# Substitutions in a minibinder directed at a bacterial cupin domain protein

A proline flanked by two cysteines marked the site on the target, a bacterial cupin domain protein. The site consisted mostly of loops, and the design was a helical minibinder of 75 residues. All structures and effects on binding were computed, not measured, with each effect judged from a prediction model's assessment of the interface.

Target sequence: MSNRPQPTFQIVDFAEIPGVPCPCGIARRGFGEVSDYPATLHLTEISTEARTHYHKRLTETYYILECGDDAALQLDEQVVPLKPGMAILIPPGVRHRAIGKMRILNFVIPKFDPADEWFDDVS

Starting binder sequence: GRFPEPERREMIRQLEEAERKLEARKRRAARGASEGEAQEIIFLEAAIAEVRALIAQGNDDEANAYVISMMRFLQ

The two are predicted to dock like this:
């Protein structure tokens, strides 16, 4: 008879997670309370023009669920047109800005920290 | 969790500065705002309300992380 604890799982329905404002729209953040899970998973609705930003510690991976015909992602000096099904890996230091409207899954590792948002000086 | 009083007072001072900067943006926008400027004001109002709710719940560490990001946004 095994004495190991049985594995457990966690299930989140993003429809039941309250949205939190972010510079570009609304984020619903999952698994933040799961202490031994190293990441967070976000359902993010981008509805406004975002400022260019970057992170110093965290990495984001966007998966595009839905987007408008003119949706794009600015990544450093490049502007990349988007379509559903694309995945974009954004490591620390990469300046990025969402253009147009989109709904994405955002996998964030290590766990999302609002203090790890940085903006370049406009002057 | 709830910060010790000196750290909590500093977080609130920074939040109050963010509120003052938002009011200045709203005054400028009353003279004519681009769509982007108007959307930033909507975001900042919602973000400040969320931070105040987190403070009221005693979740000072999460509130402070948002204050830090918001102050950088406002620079």
């Amino acid at each position: 008879m095994s004495n190991r604890p049985q594995p457990t799982f966690q299930i989140v329905d993003f429809a039941e997670i309250p949205g939190v404002p972010c510079p570009c729209g609304i984020a619903r953040r999952g698994f933040g309370e799961v202490s031994d899970y190293p990441a967070t998973l976000h359902l993010t609705e981008i509805s406004t023009e975002a400022r260019t930003h970057y992170h110093k510690r965290l990495t984001e991976t966007y998966y595009i669920l839905e987007c408008g015909d003119d949706a794009a992602l600015q990544l450093d000096e490049q502007v990349v047109p988007l379509k559903p099904g694309m995945a974009i890996l954004i490591p620390p230091g990469v300046r990025h800005r969402a253009i147009g409207k989109m709904r994405i899954l955002n996998f964030v590792i290590p766990k999302f920290d609002p203090a790890d948002e940085w903006f370049d000086d406009v002057s | 969790g709830r910060f010790p009083e000196p750290e909590r007072r500093e977080m609130i001072r920074q939040l109050e500065e963010a509120e003052r900067k938002l009011e200045a943006r709203k005054r400028r926008a009353a003279r004519g705002a681009s769509e982007g400027e108007a959307q930033e004001i909507i975001f900042l109002e919602a973000a400040i309300a969320e931070v105040r709710a987190l403070i009221a719940q005693g979740n000072d560490d999460e509130a402070n992380a948002y204050v830090i990001s918001m102050m950088r946004f406002l620079q």

Each variant was compared with the parent sequence, meaning the best design up to that point. Residues belong to the binder unless identified as the target's.

## 1. F43Y, Y66W and F73Y

Together, F43Y, Y66W and F73Y were predicted to be highly advantageous, and this variant became the parent sequence. The starting design had no reliable placement on the target. Now Tyr43 in helix 2 lay against target Cys22 and Pro23, while Trp66 in helix 3 met target Phe112 and Pro114. Tyr73, also in helix 3, touched target Pro23 and Phe119, and its backbone hydrogen-bonded to target Arg51. Aromatic faces stack well on proline rings, which may explain the joint gain.

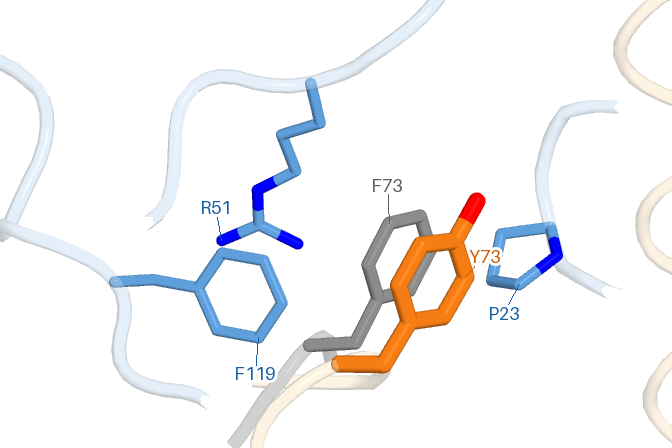
F73Y beside target Pro23, Arg51 and Phe119, with the old side chain gray, the new one orange and target residues blue. Each close-up shows one of several predicted models, with close polar atoms joined by dashes; the text goes by what most predictions agree on, which may be fewer bonds.

## 2. E35Y and I42E

The helix 2 pair E35Y and I42E scored far below the parent sequence, with no dependable binding mode. Glu35 had formed a salt bridge with target Lys101, which tyrosine cannot supply. Ile42 had covered target Pro21, a nonpolar ring probably ill suited to glutamate.

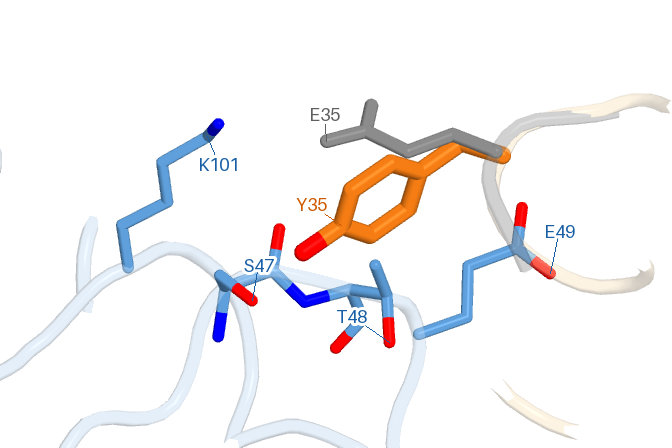
E35Y, overlaid on the earlier pose, near target Thr48 and Lys101.

## 3. Q39I and Y73L

Q39I with Y73L was expected to reduce affinity. In helix 2, Ile39 still touched target Cys24 and Thr48 but lacked the glutamine's hydrogen bonds to the target backbone at Cys22 and Gly25. Leu73 stayed against target Phe119 but lost target Pro23. Either loss could have contributed.

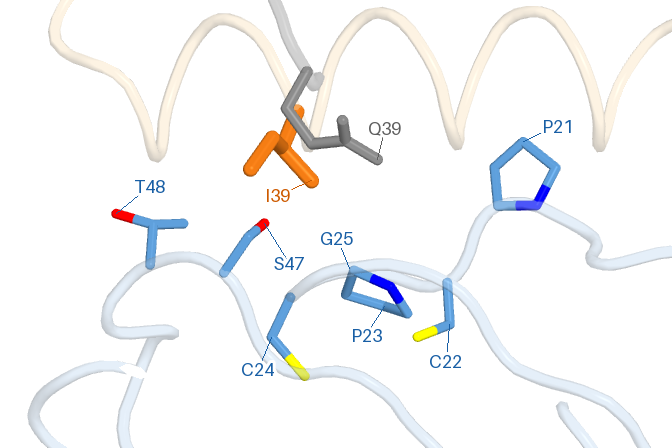
Q39I beside target Cys22, Cys24, Gly25 and Thr48.

## 4. Q39D, R72K and Y73F

Combining Q39D, R72K and Y73F was computed to be strongly unfavorable, leaving the binder's placement uncertain. Arg72 in helix 3 had hydrogen-bonded to the target backbone at Ala115 and Glu117 and rested on target Trp118. Aspartate cannot donate hydrogen bonds as Gln39 could, but its effect was not separated from the two conservative substitutions.

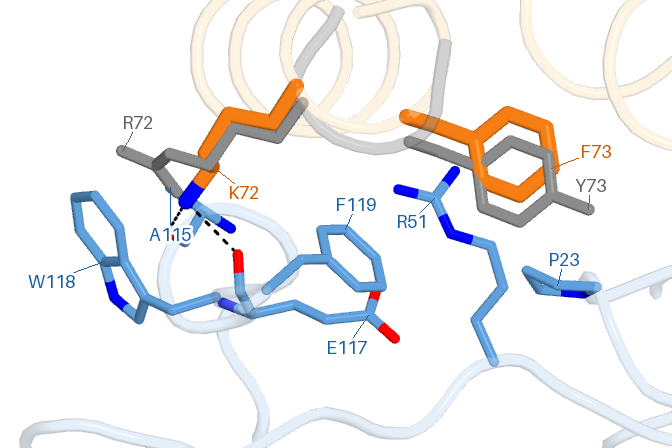
R72K and Y73F among target Pro23, Glu117, Trp118 and Phe119.

## 5. Y43F, A47V and W66Y

The variant carrying Y43F, A47V and W66Y was predicted to bind much more weakly. Phe43 and Val47 in helix 2 both reached target Pro21. Tyr66 gained a hydrogen bond to target Arg29 but lost target Phe112, and the new contacts may not have made up for the broad tryptophan ring.

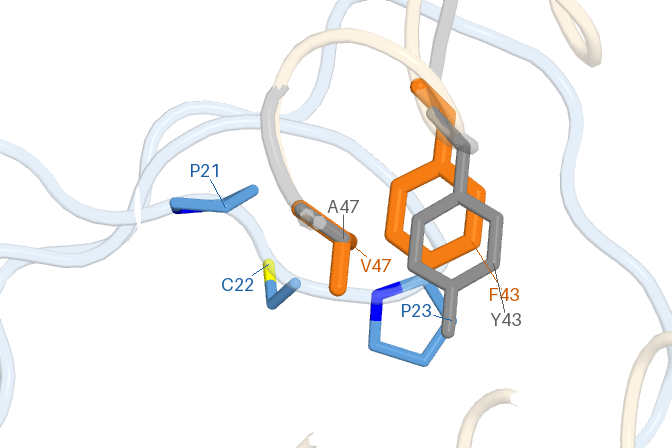
Y43F and A47V near target Pro21 to Pro23, with the old binder overlaid on the new pose.

## 6. G36S and W66Y

G36S and W66Y together were predicted to be severely damaging. Ser36 in helix 2 found no stable partner, and Tyr66 touched target Val20 and Pro114, again missing target Phe112. Gln39 also lost its hydrogen bonds to the target backbone, suggesting a disturbance across both helices.

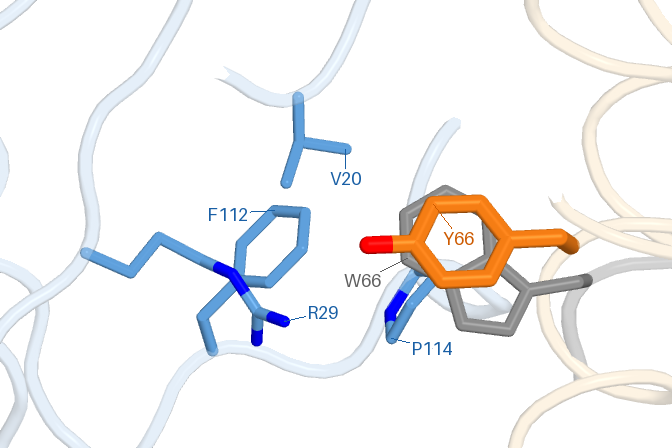
W66Y with target Val20, Arg29, Phe112 and Pro114.

## 7. E35H, W66V and R72N

With E35H, W66V and R72N, the binder scored below the parent sequence. His35 lacked the salt bridge to target Lys101, and Val66 only grazed target Pro114. Asn72 kept the hydrogen bond to target Glu117 but not to target Ala115, perhaps for lack of reach.

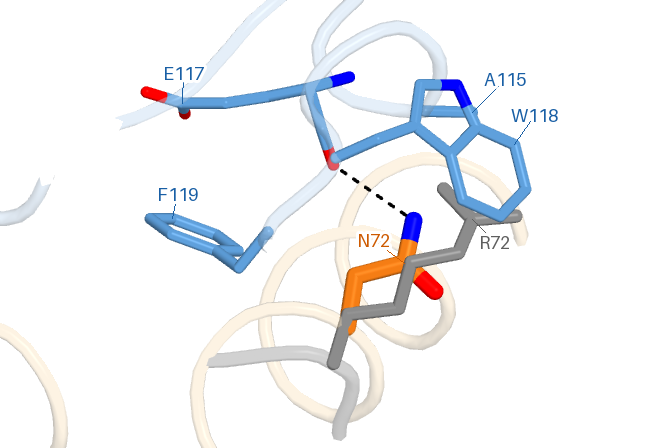
R72N beside target Ala115, Glu117, Trp118 and Phe119.

## 8. W66Y and R72K

Pairing W66Y with R72K was expected to reduce affinity sharply, and no convincing complex emerged. The aromatic character and positive charge remained, so the shape of one or both side chains presumably mattered along the target stretch from Phe112 to Trp118.

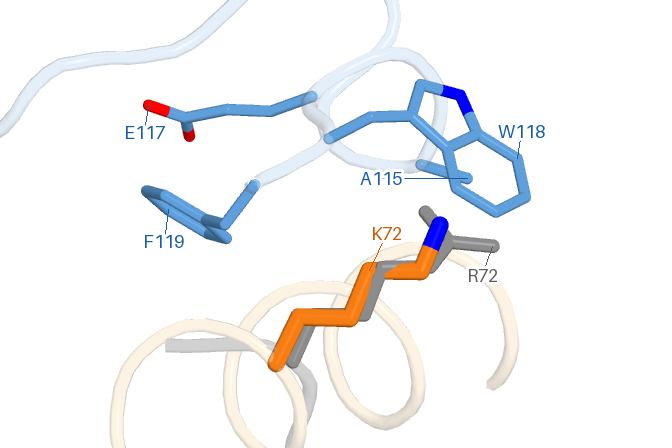
R72K, overlaid on the earlier pose, near target Ala115, Glu117 and Trp118.

## 9. Q39A and Y43F

Q39A plus Y43F scored far below the parent sequence and could not be placed reliably. The pair removed an amide and a hydroxyl from residues that had both engaged the target's cysteine loop, possibly loosening helix 2 there.

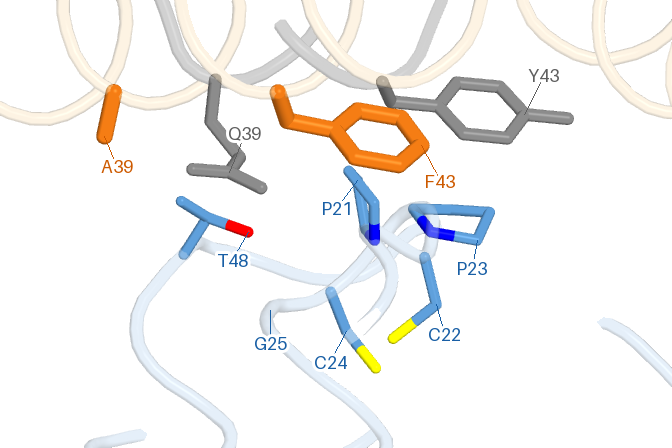
Q39A and Y43F beside target Pro21 to Gly25.

## 10. G36S and I68M

G36S combined with I68M was computed to be unfavorable. Ser36 added a hydrogen bond to the backbone of target Glu49. In helix 3, however, Met68 only brushed target Ala115, where isoleucine had sat closely, and Ala65 lost target Pro114. These losses may have outweighed the new bond.

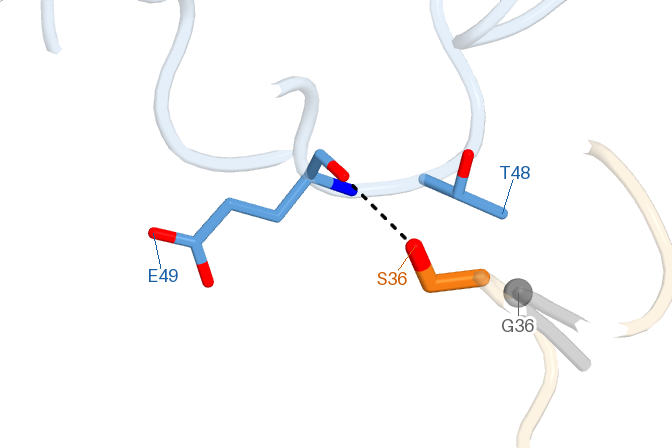
G36S next to target Thr48 and Glu49.

## 11. Q39A and R72K

Q39A and R72K were predicted to be tolerated, scoring about level with the parent sequence, which was retained. Lys72 reproduced the arginine's contacts, whereas Ala39 kept only target Thr48. A new salt bridge from Glu40 to target Arg51 and a hydrogen bond from Tyr73 to target Glu117 may have compensated.

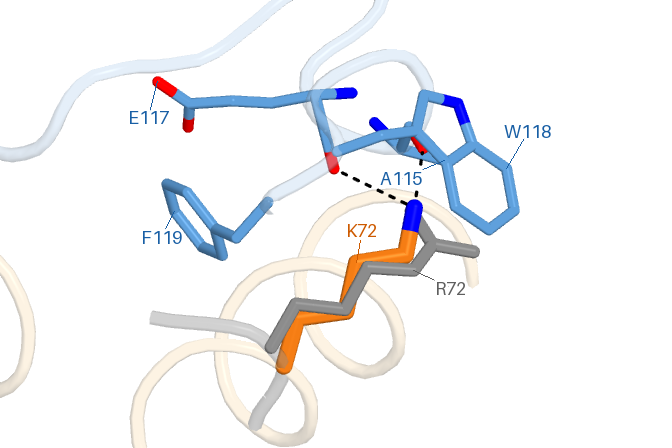
R72K with target Ala115, Glu117 and Trp118.

## 12. Q39S, Y43A and W66Y

A binder bearing Q39S, Y43A and W66Y was predicted to bind far more weakly, and its position was unresolved. All three side chains shrank, probably reducing coverage of target Cys22 to Cys24 and target Phe112 at once.

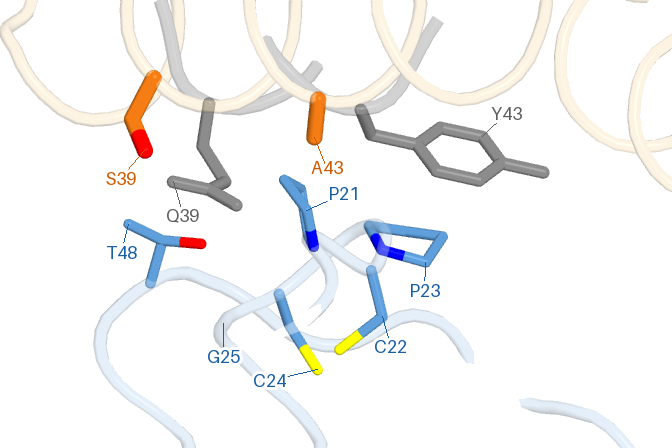
Q39S and Y43A, overlaid on the earlier pose, beside target Pro21 to Gly25.

## 13. I68L and Y73W

I68L with Y73W was computed to be highly unfavorable. Leu68 made no lasting contact with target Ala115, and Ala65 lost target Pro114, while Trp73 kept the tyrosine's partners. These modest changes did not readily explain so large a drop.

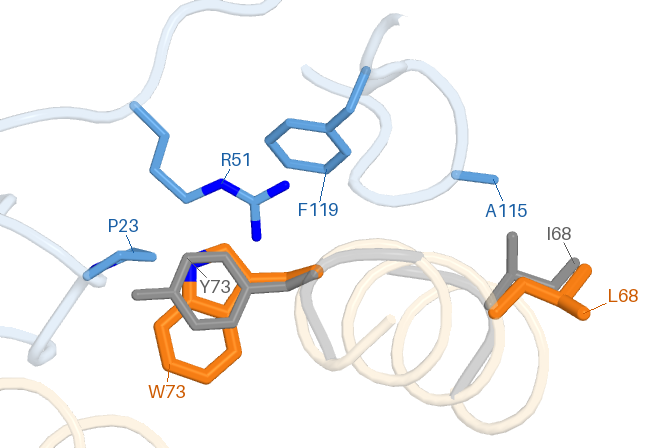
Y73W and I68L near target Pro23, Ala115 and Phe119.

## 14. G36S and Y43F

G36S together with Y43F was expected to enhance affinity, and both entered the parent sequence. Where Gly36 had only skimmed target Thr48, Ser36 hydrogen-bonded to the backbone of target Glu49. Phe43 stayed on target Cys22 and Pro23, and Glu40 paired with target Arg51, although binder Arg25 brought a like charge close. The added polar contacts plausibly helped, but both substitutions had also appeared in lower-scoring combinations.

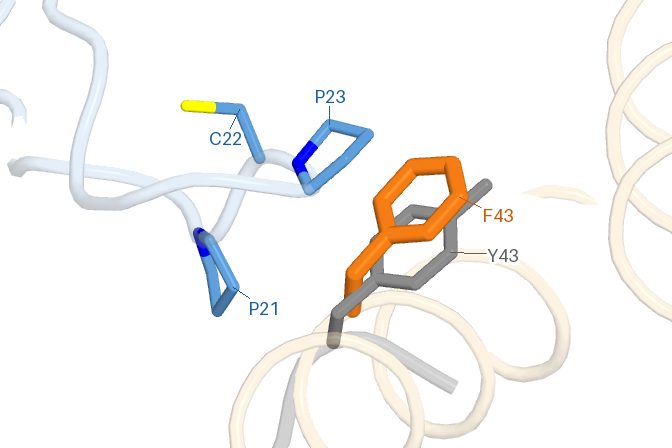
Y43F against target Pro21, Cys22 and Pro23.

## 15. R72W and Y73N

R72W and Y73N were predicted to be very damaging, giving no trustworthy complex. In the current parent sequence, Tyr73 lay among target Pro23, Arg51, Glu117 and Phe119 and hydrogen-bonded to that glutamate. Asparagine was probably too small to span them, and tryptophan unlikely to reproduce the bonds from Arg72 to the target backbone.

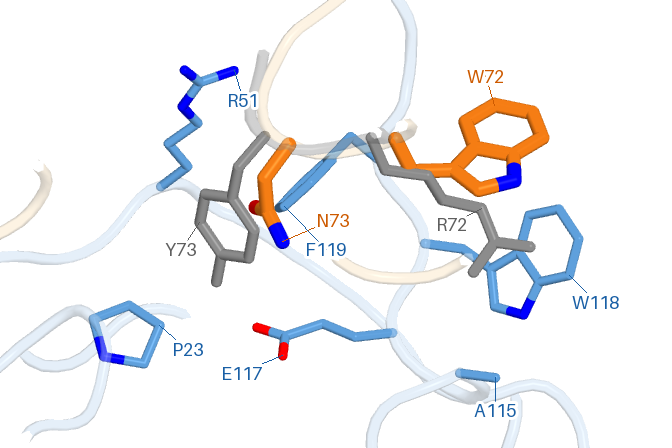
Y73N and R72W, overlaid on the earlier pose, near target Pro23, Glu117, Trp118 and Phe119.

## 16. I42R and Y73H

The I42R and Y73H variant scored far below the parent sequence, without a settled binding mode. Arginine introduced charge where Ile42 had met target Pro21, and histidine offered a smaller, more polar ring than Tyr73. Either might have disrupted nonpolar packing.

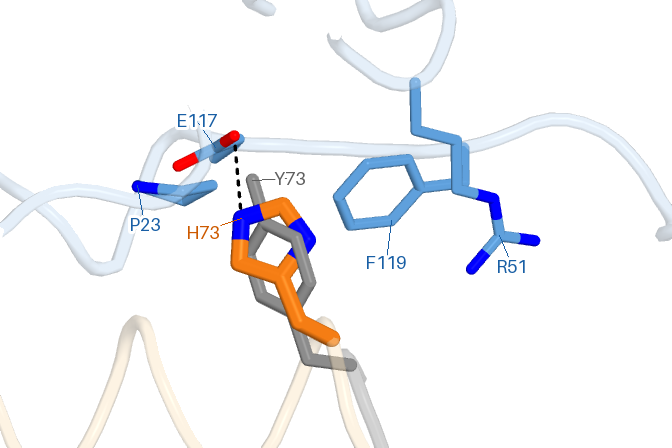
Y73H among target Pro23, Arg51, Glu117 and Phe119.

## 17. Q39Y and R72H

Introducing Q39Y and R72H was expected to reduce affinity greatly, and the docking became uncertain. Both replaced flexible hydrogen-bond donors with rigid rings, which may have fitted poorly against the target's loop backbones.

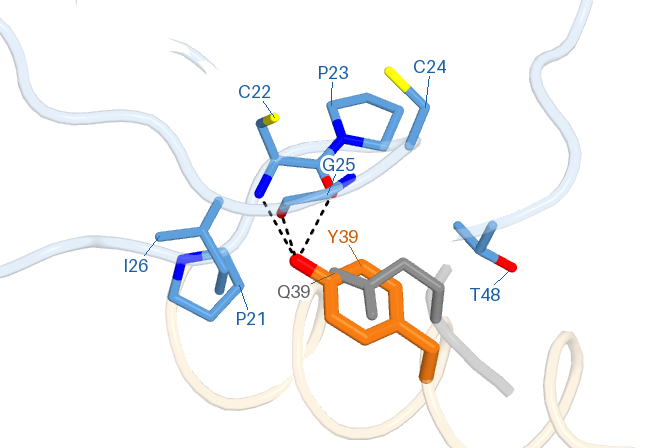
Q39Y beside target Cys22, Cys24, Gly25 and Thr48.

## 18. F43Y and I48S

With F43Y and I48S, the binder was predicted to bind more tightly and became the parent sequence. Tyr43 met target Cys22 and Pro23 just as phenylalanine had, and neither isoleucine nor serine at position 48 in helix 2 consistently touched the target. The contacts left the gain unexplained.

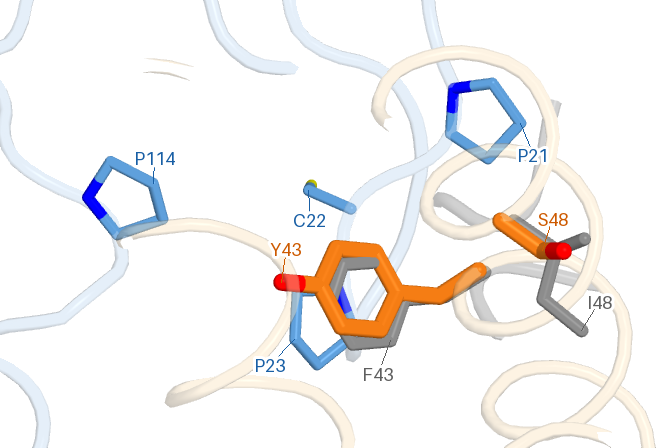
F43Y and I48S with target Pro21 to Pro23 and Pro114.

## 19. Q39S, I42K and Y43M

Q39S, I42K and Y43M were jointly computed to be strongly unfavorable, with no reliable placement. The helix 2 face that had covered target Pro21 to Gly25 lost an amide and an aromatic ring and gained a charge, probably spoiling its fit.

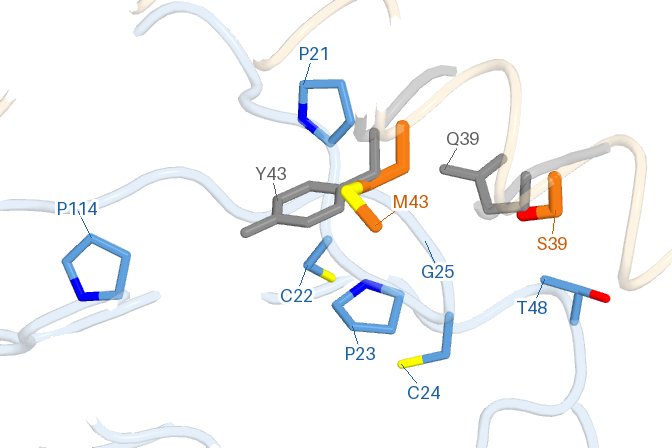
Q39S and Y43M near target Pro21 to Gly25 and Thr48.

## The resulting design and the site's preferences

Variant 18 was the best overall and scored far above the starting design, from which it differed by G36S, F43Y, I48S, Y66W and F73Y.

Final binder sequence: GRFPEPERREMIRQLEEAERKLEARKRRAARGASESEAQEIIYLEAASAEVRALIAQGNDDEANAWVISMMRYLQ

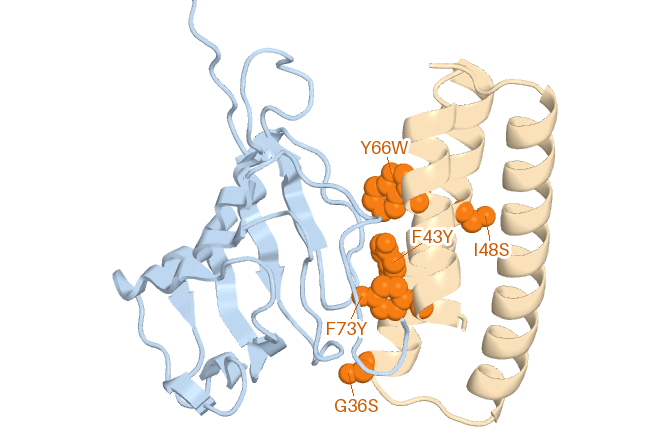
The final complex, with the target pale blue, the binder pale orange and side chains that differ from the start as orange spheres.

The predictions favored nonpolar and aromatic cover for the target's prolines: Ile42 on target Pro21, tyrosine or phenylalanine at binder position 43 on target Pro23, Tyr73 between target Pro23 and Phe119, and Trp66 on target Phe112 and Pro114. Ile68 extended this surface to target Ala115. They also favored hydrogen-bond donors facing the target's loop backbones, namely Ser36, Gln39 and Arg72, although Ala39 with Lys72 was tolerated. Glu40 supplied a countercharge for target Arg51.

The predictions disfavored combinations containing a charge at binder position 42, a nonaromatic residue at 43, a smaller residue than tryptophan at 66, or a replacement for Ile68 or Tyr73. Because every variant changed several residues, these preferences remained inferences that depended on the surrounding sequence.